# An antibody Fv against a cyanobacterial EF-hand protein

The starting design is an Fv that lies across the helices of an EF-hand domain-containing protein from Cyanobacteriota, with its light chain reaching the neighboring strands and loops.

Target: MVTQIMVQPSSWVEAGIQIQKVRGLNLFKFTDELQTHLEMLLDKHKDNTLTEAEAAEFAGITELDRIFTLINARMIAESPVTTRDN

Starting Fv: VH: QVQLVQSGAEVKKPGASVKVSCKASGYSLSYYAINWMRQAPGQGLEWMGWISFVLSQTTYADKFQGRVTFTLDTSISTAYMELSRLRSDDTAVYYCARARGILLSFGNGYDIWGQGTLVTVSS VL: DVVMTQSPLSLPVTLGQPASISCRSSQSLLSEDIVSVLHWYLQKPGQSPQLLIYLLFMLASGVPDRFSGSGSGTDFTLKISRVEAEDVGVYYCMQLNEYSATFGQGTKLEIK

Every structure and outcome here is a prediction about the interface, and none has been checked by experiment. Binder residues carry H: or L: for the heavy or light chain, target residues have no prefix, and numbering is sequential along each chain.

On the heavy side, H:Y31, H:F53, H:V54 and H:I102 meet the helix running through E39, L42, D43 and K46. H:L103 rests against L38, T62 and D65, and H:F106 against T69 and L70. On the light side, CDR-L1 follows the helix from A73 to E78, CDR-L2 covers a largely hydrophobic patch around V22, L25, I76 and V81, and L:E98 forms a salt bridge with R66.

## The CDR-L2 patch and the charged helix faces

Round 1 tries H:S105→A + L:F57→W + L:M58→D, which scores far below the start. H:S105 only grazes D65 and T69, whereas L:F57 sits among V22, R23, L25, I76 and V81, and L:M58 touches V22. The variant has no reliable pose. A bulkier ring or a carboxylate could plausibly upset this greasy patch, but the effects cannot be separated.

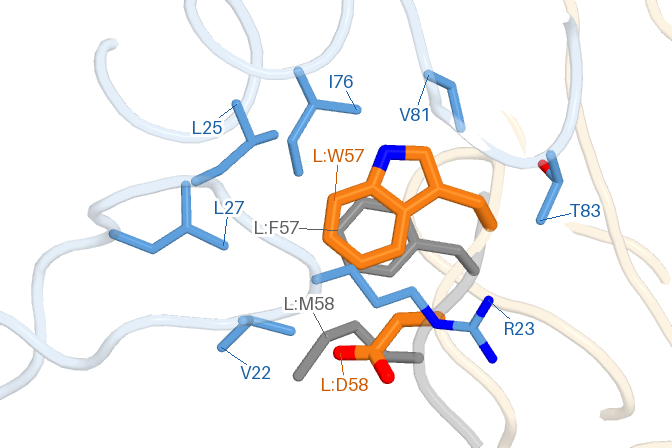
L:F57→W and L:M58→D near V22, R23, L25, I76 and V81, with old side chains gray, new ones orange and target residues blue. Only one of the repeated predictions is pictured each time, with dashes for its possible hydrogen bonds; the description keeps to bonds found in a majority of the models.

In round 2, H:Y31→K + L:L30→S outperforms the start in silico and is carried forward. The tyrosine hydrogen bonds to D43; lysine forms salt bridges with both E39 and D43 while still leaning on L42. At L:30, serine keeps leucine's contact with E78 and adds hydrogen bonds to R74 and E78. Elsewhere, H:F53 gains a backbone hydrogen bond with H45, and H:L104 meets T69. Both mutations suit their charged surroundings, so either could be responsible.

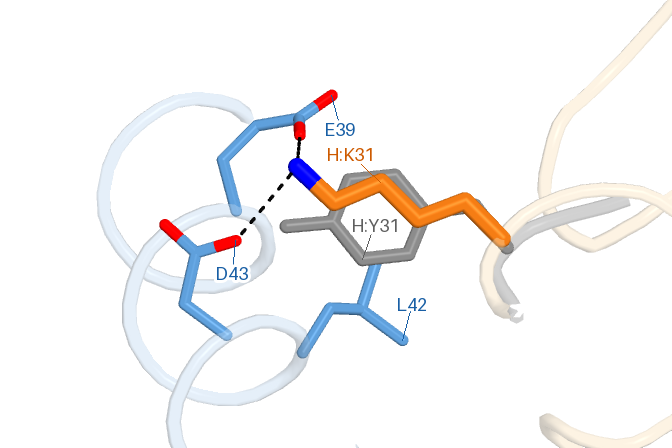
H:Y31→K beside target E39, L42 and D43.

Round 3, L:V35→A + L:L55→N + L:E98→R, is strongly disfavored by the calculation. The original residues touch A73 and R74, cover I76, and pair with R66, respectively. The variant cannot be placed with confidence. Putting arginine opposite R66 probably causes repulsion, and the other mutations remove hydrophobic surface.

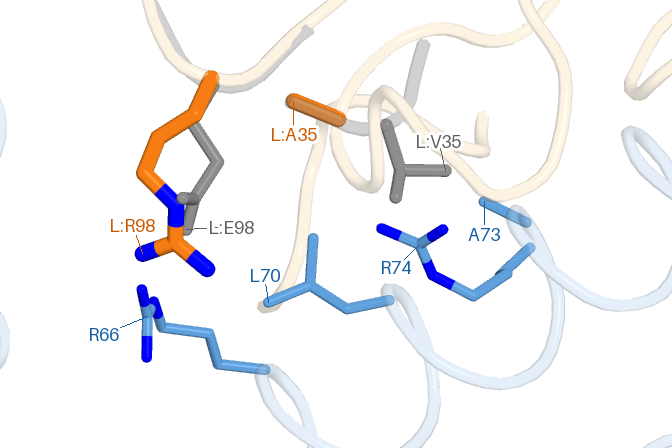
L:V35→A and L:E98→R laid onto the earlier pose, with target R66, L70, A73 and R74.

Round 4 brings L:S30→T + L:L56→P + L:F57→S and falls far below the best design so far. L:L56 and L:F57 normally share I76 and V81, and no dependable pose emerges for the variant. Serine gives up the aromatic ring and proline may distort the loop, both likelier causes than the conservative change at L:30.

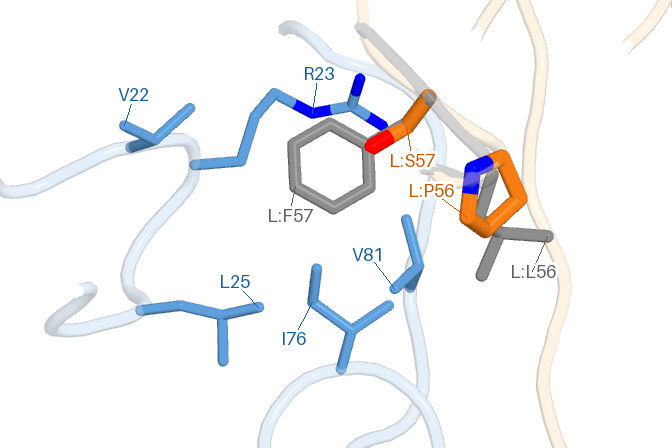
L:F57→S and L:L56→P superimposed on the earlier pose, near target V22, R23, L25, I76 and V81.

## CDR-H3 and CDR-L1 along the helices

Round 5 tests H:F106→P alone, and it underperforms badly in silico. Phenylalanine lies against T69 and L70; with proline, the placement of the Fv becomes uncertain. This position clearly matters to the prediction, although lost packing and a constrained backbone may both contribute.

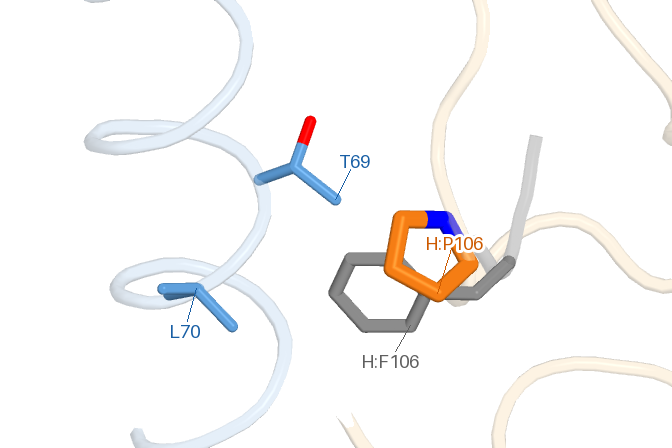
H:F106→P beside target T69 and L70.

With H:L104→Y + H:F106→G + L:S30→A, round 6 scores below the best design so far. Tyrosine at H:104 keeps T69 but lets go of D65, and glycine offers nothing to T69 or L70. Alanine at L:30 touches A77 and E78 without serine's hydrogen bonds. The H:F53 bond with H45 and the L:L29 contact with A77 also disappear. Given round 5, the missing ring is a reasonable suspect.

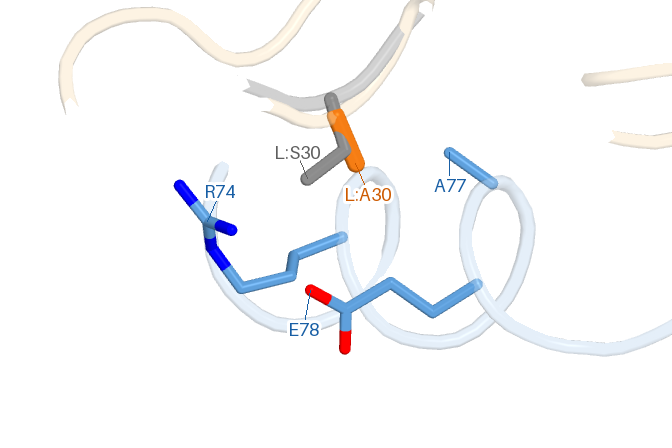
L:S30→A with target R74, A77 and E78.

Round 7, H:I102→R, is favored by the calculation and joins the best design so far. In this background the isoleucine rests on L42. Arginine preserves that contact and adds a salt bridge to E39. Its long aliphatic stem and charged tip seem well matched to a leucine beside an acid.

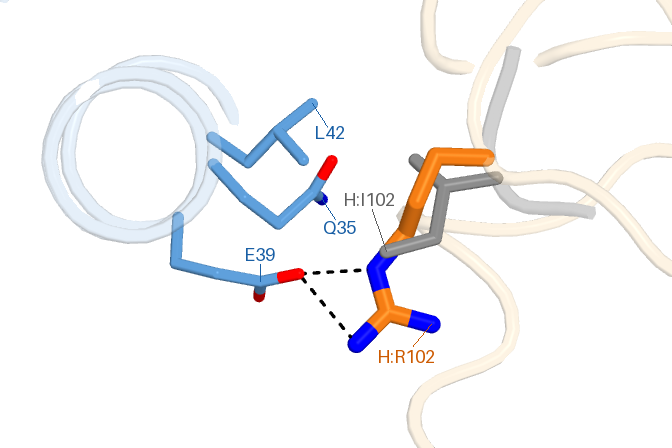
H:I102→R near target Q35, E39 and L42.

In round 8, L:S30→N + L:L96→E underperforms in silico. Asparagine retains the hydrogen bonds to R74 and E78 and adds packing against R74 and A77, while L:L29 loses A77. Neither residue at L:96 makes a lasting target contact. The contacts do not clearly explain the drop, which might come from the new charge within the Fv.

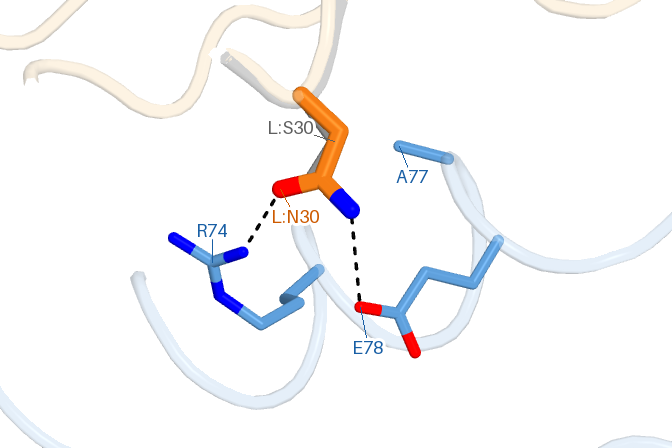
L:S30→N beside target R74, A77 and E78.

Round 9 makes the single mutation H:F106→Y, which the calculation disfavors. Both rings lie against T69 and L70, so the contacts reveal no cause. Perhaps the added hydroxyl is partly buried without a good partner.

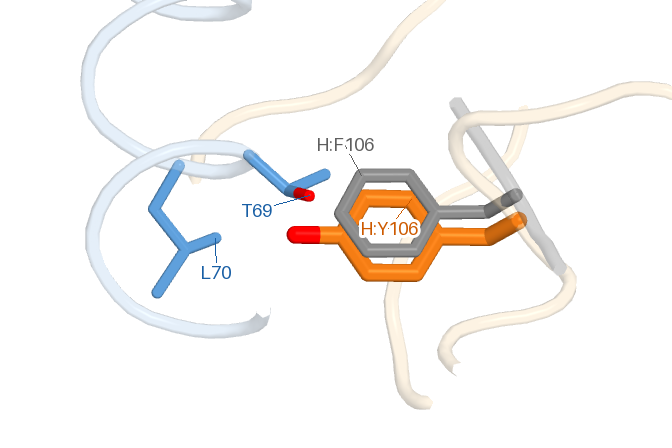
H:F106→Y against target T69 and L70.

Round 10 combines H:V54→A + H:R102→I + L:S30→A and scores above the round 7 design, replacing it as the best design so far. Alanine at H:54 gives up valine's contact with L42 but keeps the backbone hydrogen bond with H45. The restored H:I102 touches E39 with no salt bridge, and L:A30 touches E78 without serine's hydrogen bonds. In exchange, L:S31 gains a backbone hydrogen bond with R74, and L:E98 settles against L70.

Smaller side chains may let the loops seat better, but no single mutation can take the credit. In particular, this does not show that isoleucine beats arginine, since the isolated comparison in round 7 goes the other way.

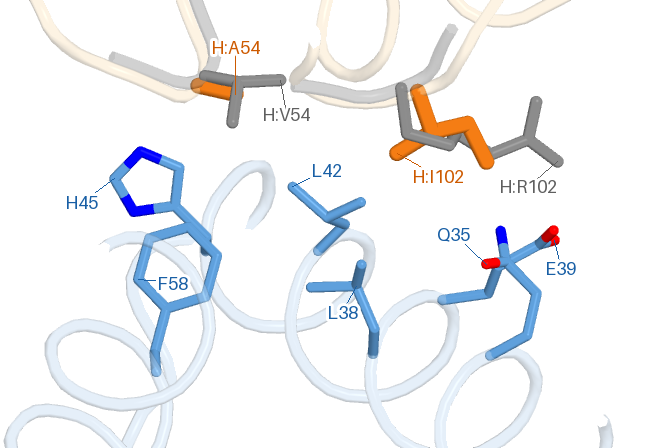
H:R102→I and H:V54→A among target L38, E39, L42, H45 and F58.

## CDR-L2 around I76

Round 11, L:A30→E + L:L55→R + L:L56→F, scores far below the round 10 design. Position L:30 moves from E78 to A77, arginine at L:55 still lies on I76, and phenylalanine at L:56 keeps I76 but trades V81 for A77. L:L29 loses A77, and L:E98 loses L70. An acid near E78 and a charge against hydrophobic I76 both look like poor matches.

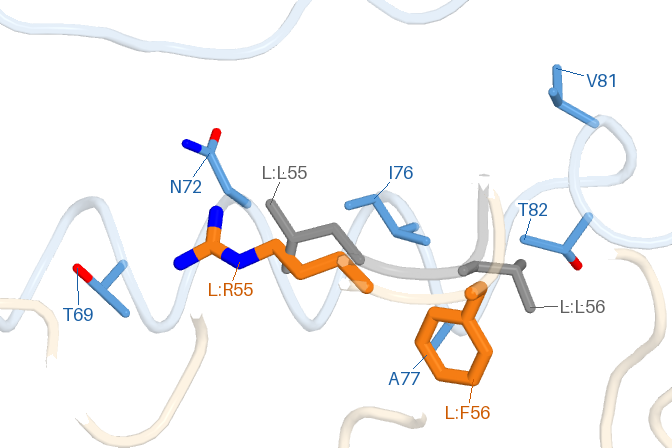
L:L56→F and L:L55→R near target N72, I76, A77 and V81.

L:L56→F + L:M58→E, in round 12, is disfavored by the calculation. Phenylalanine again swaps V81 for A77 as L:L29 loses that residue, suggesting that the ring crowds out its neighbor. Glutamate only brushes V22, which methionine covers. L:F57 picks up T82, but H:L103 comes off T62 and L:V35 off L70.

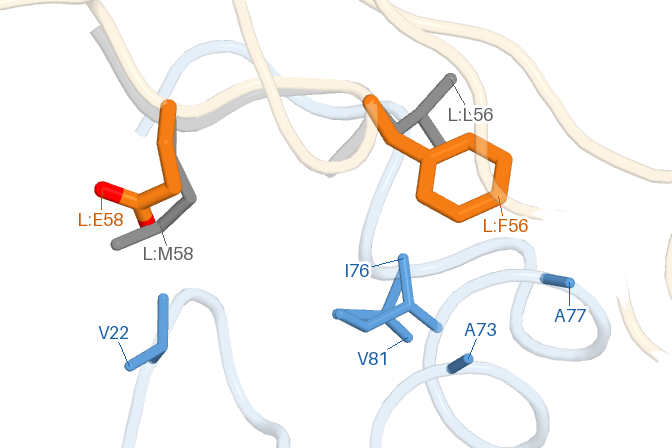
L:L56→F and L:M58→E with target V22, I76, A77 and V81.

## The heavy chain near K46 and D65

In round 13, H:S30→G underperforms in silico. Serine rests against K46, whereas glycine has no stable contact, and the H:A54 backbone bond with H45 is lost too. Extra flexibility in CDR-H1 may loosen this end of the interface.

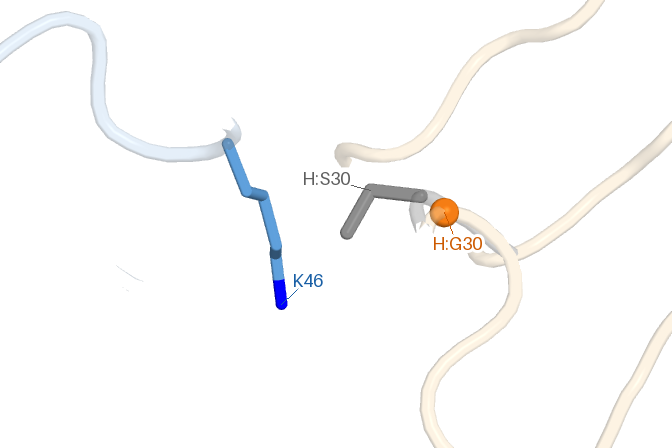
H:S30→G beside target K46.

Round 14 tries H:S28→K, which scores about level with the best design so far and is not kept. Serine hardly reaches K46, while lysine forms a salt bridge with D43. That acid already pairs with H:K31, so another partner may add little.

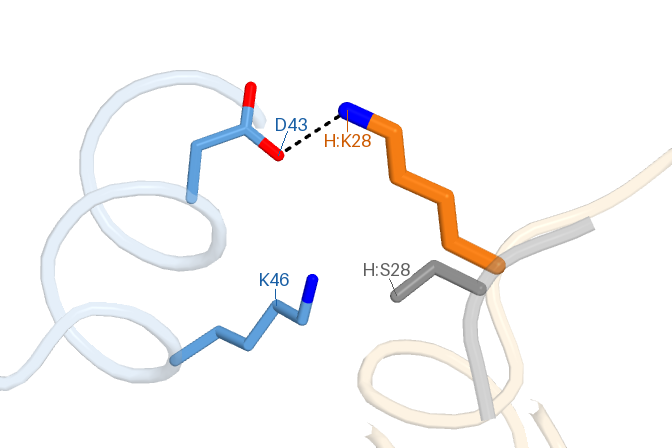
H:S28→K near target D43 and K46.

Round 15, H:L104→K, makes essentially no difference to the calculation, so leucine stays. Packing against T69 gives way to a hydrogen bond with it, plus packing and a salt bridge at D65. The cost of desolvating and ordering a lysine may cancel these gains.

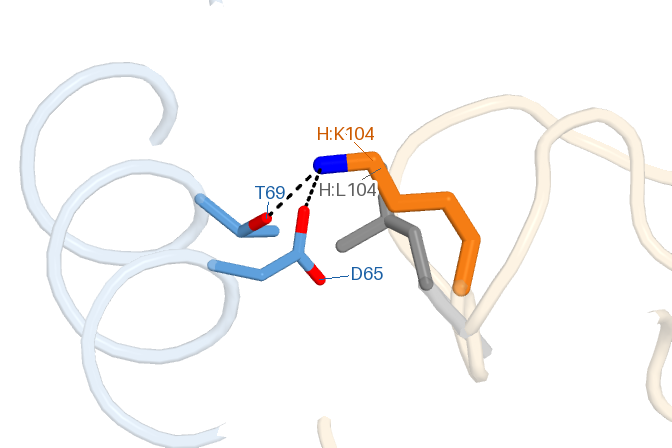
H:L104→K with target D65 and T69.

## The strands and the T69 to R74 helix face

For round 16, H:S28→T + H:F106→P + L:M58→F is heavily disfavored. Threonine, like serine, only skims K46. Phenylalanine at L:58 keeps V22 and reaches L27, but proline abandons T69 and L70. H:L104 also leaves T69, H:A54 loses its bond with H45, and L:L29 loses A77. Since proline alone causes a large drop in round 5, it is the likely cause here.

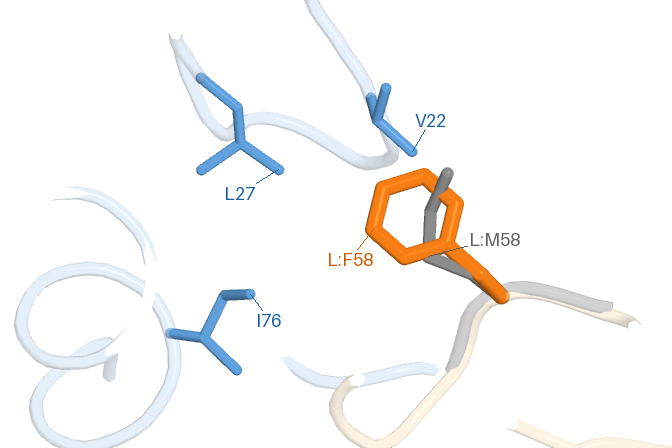
L:M58→F near target V22, L27 and I76.

Round 17 introduces H:S30→T + H:L104→R + L:S31→R and roughly ties with the best design so far, which stays unchanged. Threonine preserves the K46 contact, and L:R31 keeps the backbone bond with R74. H:R104 replaces leucine's packing on T69 with a hydrogen bond and pairs with D65, much as lysine does. These positions appear to have some latitude.

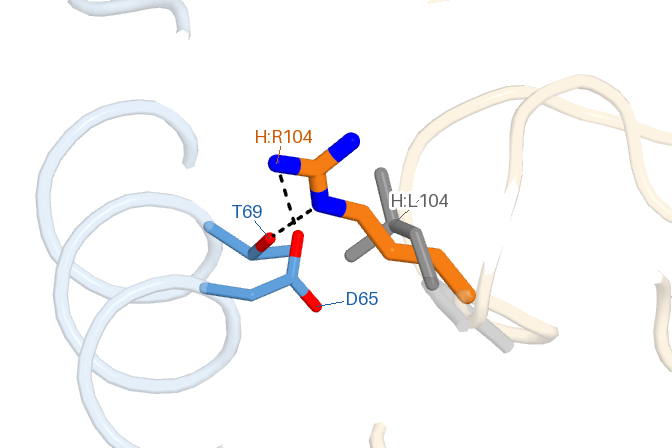
H:L104→R beside target D65 and T69.

In round 18, L:S31→W + L:V35→Q + L:F57→Y scores below the best design so far. Tryptophan lies on L70 and R74 but lacks the backbone bond to R74. Glutamine merely grazes L70, where valine covers L70, A73 and R74. Tyrosine gains hydrogen bonding with R23 and contact with T82 while losing V22.

The whole pose shifts: L:L56 gains A77 and T82 and L:M58 gains L27, while L:L29, L:V37 and L:E98 come away from A77, A73 and L70, respectively. The added CDR-L2 contacts apparently do not make up for the disturbed fit along the helix.

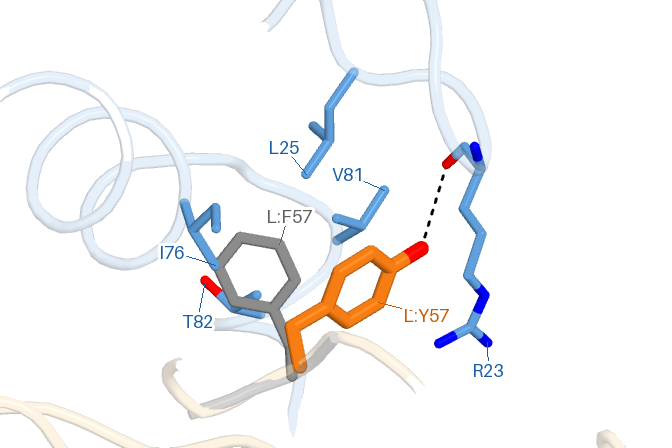
L:F57→Y with the old binder laid onto the new pose, near target R23, L25, I76, V81 and T82.

## The whole interface

The best design overall comes from round 10 and scores far above the start. Its net mutations are H:Y31→K + H:V54→A + L:L30→A.

Final Fv: VH: QVQLVQSGAEVKKPGASVKVSCKASGYSLSKYAINWMRQAPGQGLEWMGWISFALSQTTYADKFQGRVTFTLDTSISTAYMELSRLRSDDTAVYYCARARGILLSFGNGYDIWGQGTLVTVSS VL: DVVMTQSPLSLPVTLGQPASISCRSSQSLASEDIVSVLHWYLQKPGQSPQLLIYLLFMLASGVPDRFSGSGSGTDFTLKISRVEAEDVGVYYCMQLNEYSATFGQGTKLEIK

Its interface is confidently predicted and also includes H:L55 against T62 and the framework stretch L:S70 to L:S72 along the target loop from P80 to T83.

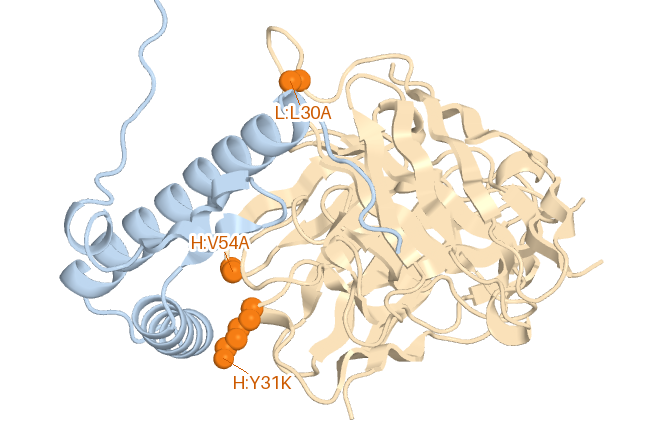
The final complex, with the target pale blue, the binder pale orange and side chains that differ from the start as orange spheres.

On the heavy chain, the predictions favor phenylalanine at H:106 over T69 and L70, where even tyrosine does worse, with H:L103 resting nearby on L38, T62 and D65. The E39, L42 and D43 surface suits a long, positive side chain, as with H:K31 or, in one background, H:R102. Serine or threonine at H:30 maintains the K46 contact, and alanine is enough at H:54.

On the light chain, the favored designs keep hydrophobic L:L55, L:L56, L:F57 and L:M58 over V22, L25, I76 and V81. They also have a small residue at L:30, compact L:V35 against A73, and acidic L:E98 opposite R66. These preferences rest on combined mutations and are individually less certain.

The predictions argue against proline at H:106, glycine at H:30, and combinations that put charged, polar or bulkier residues into the CDR-L2 patch or reverse the charge facing R66. Extra salt bridges from H:28 or H:104 are tolerated but bring no computed advantage.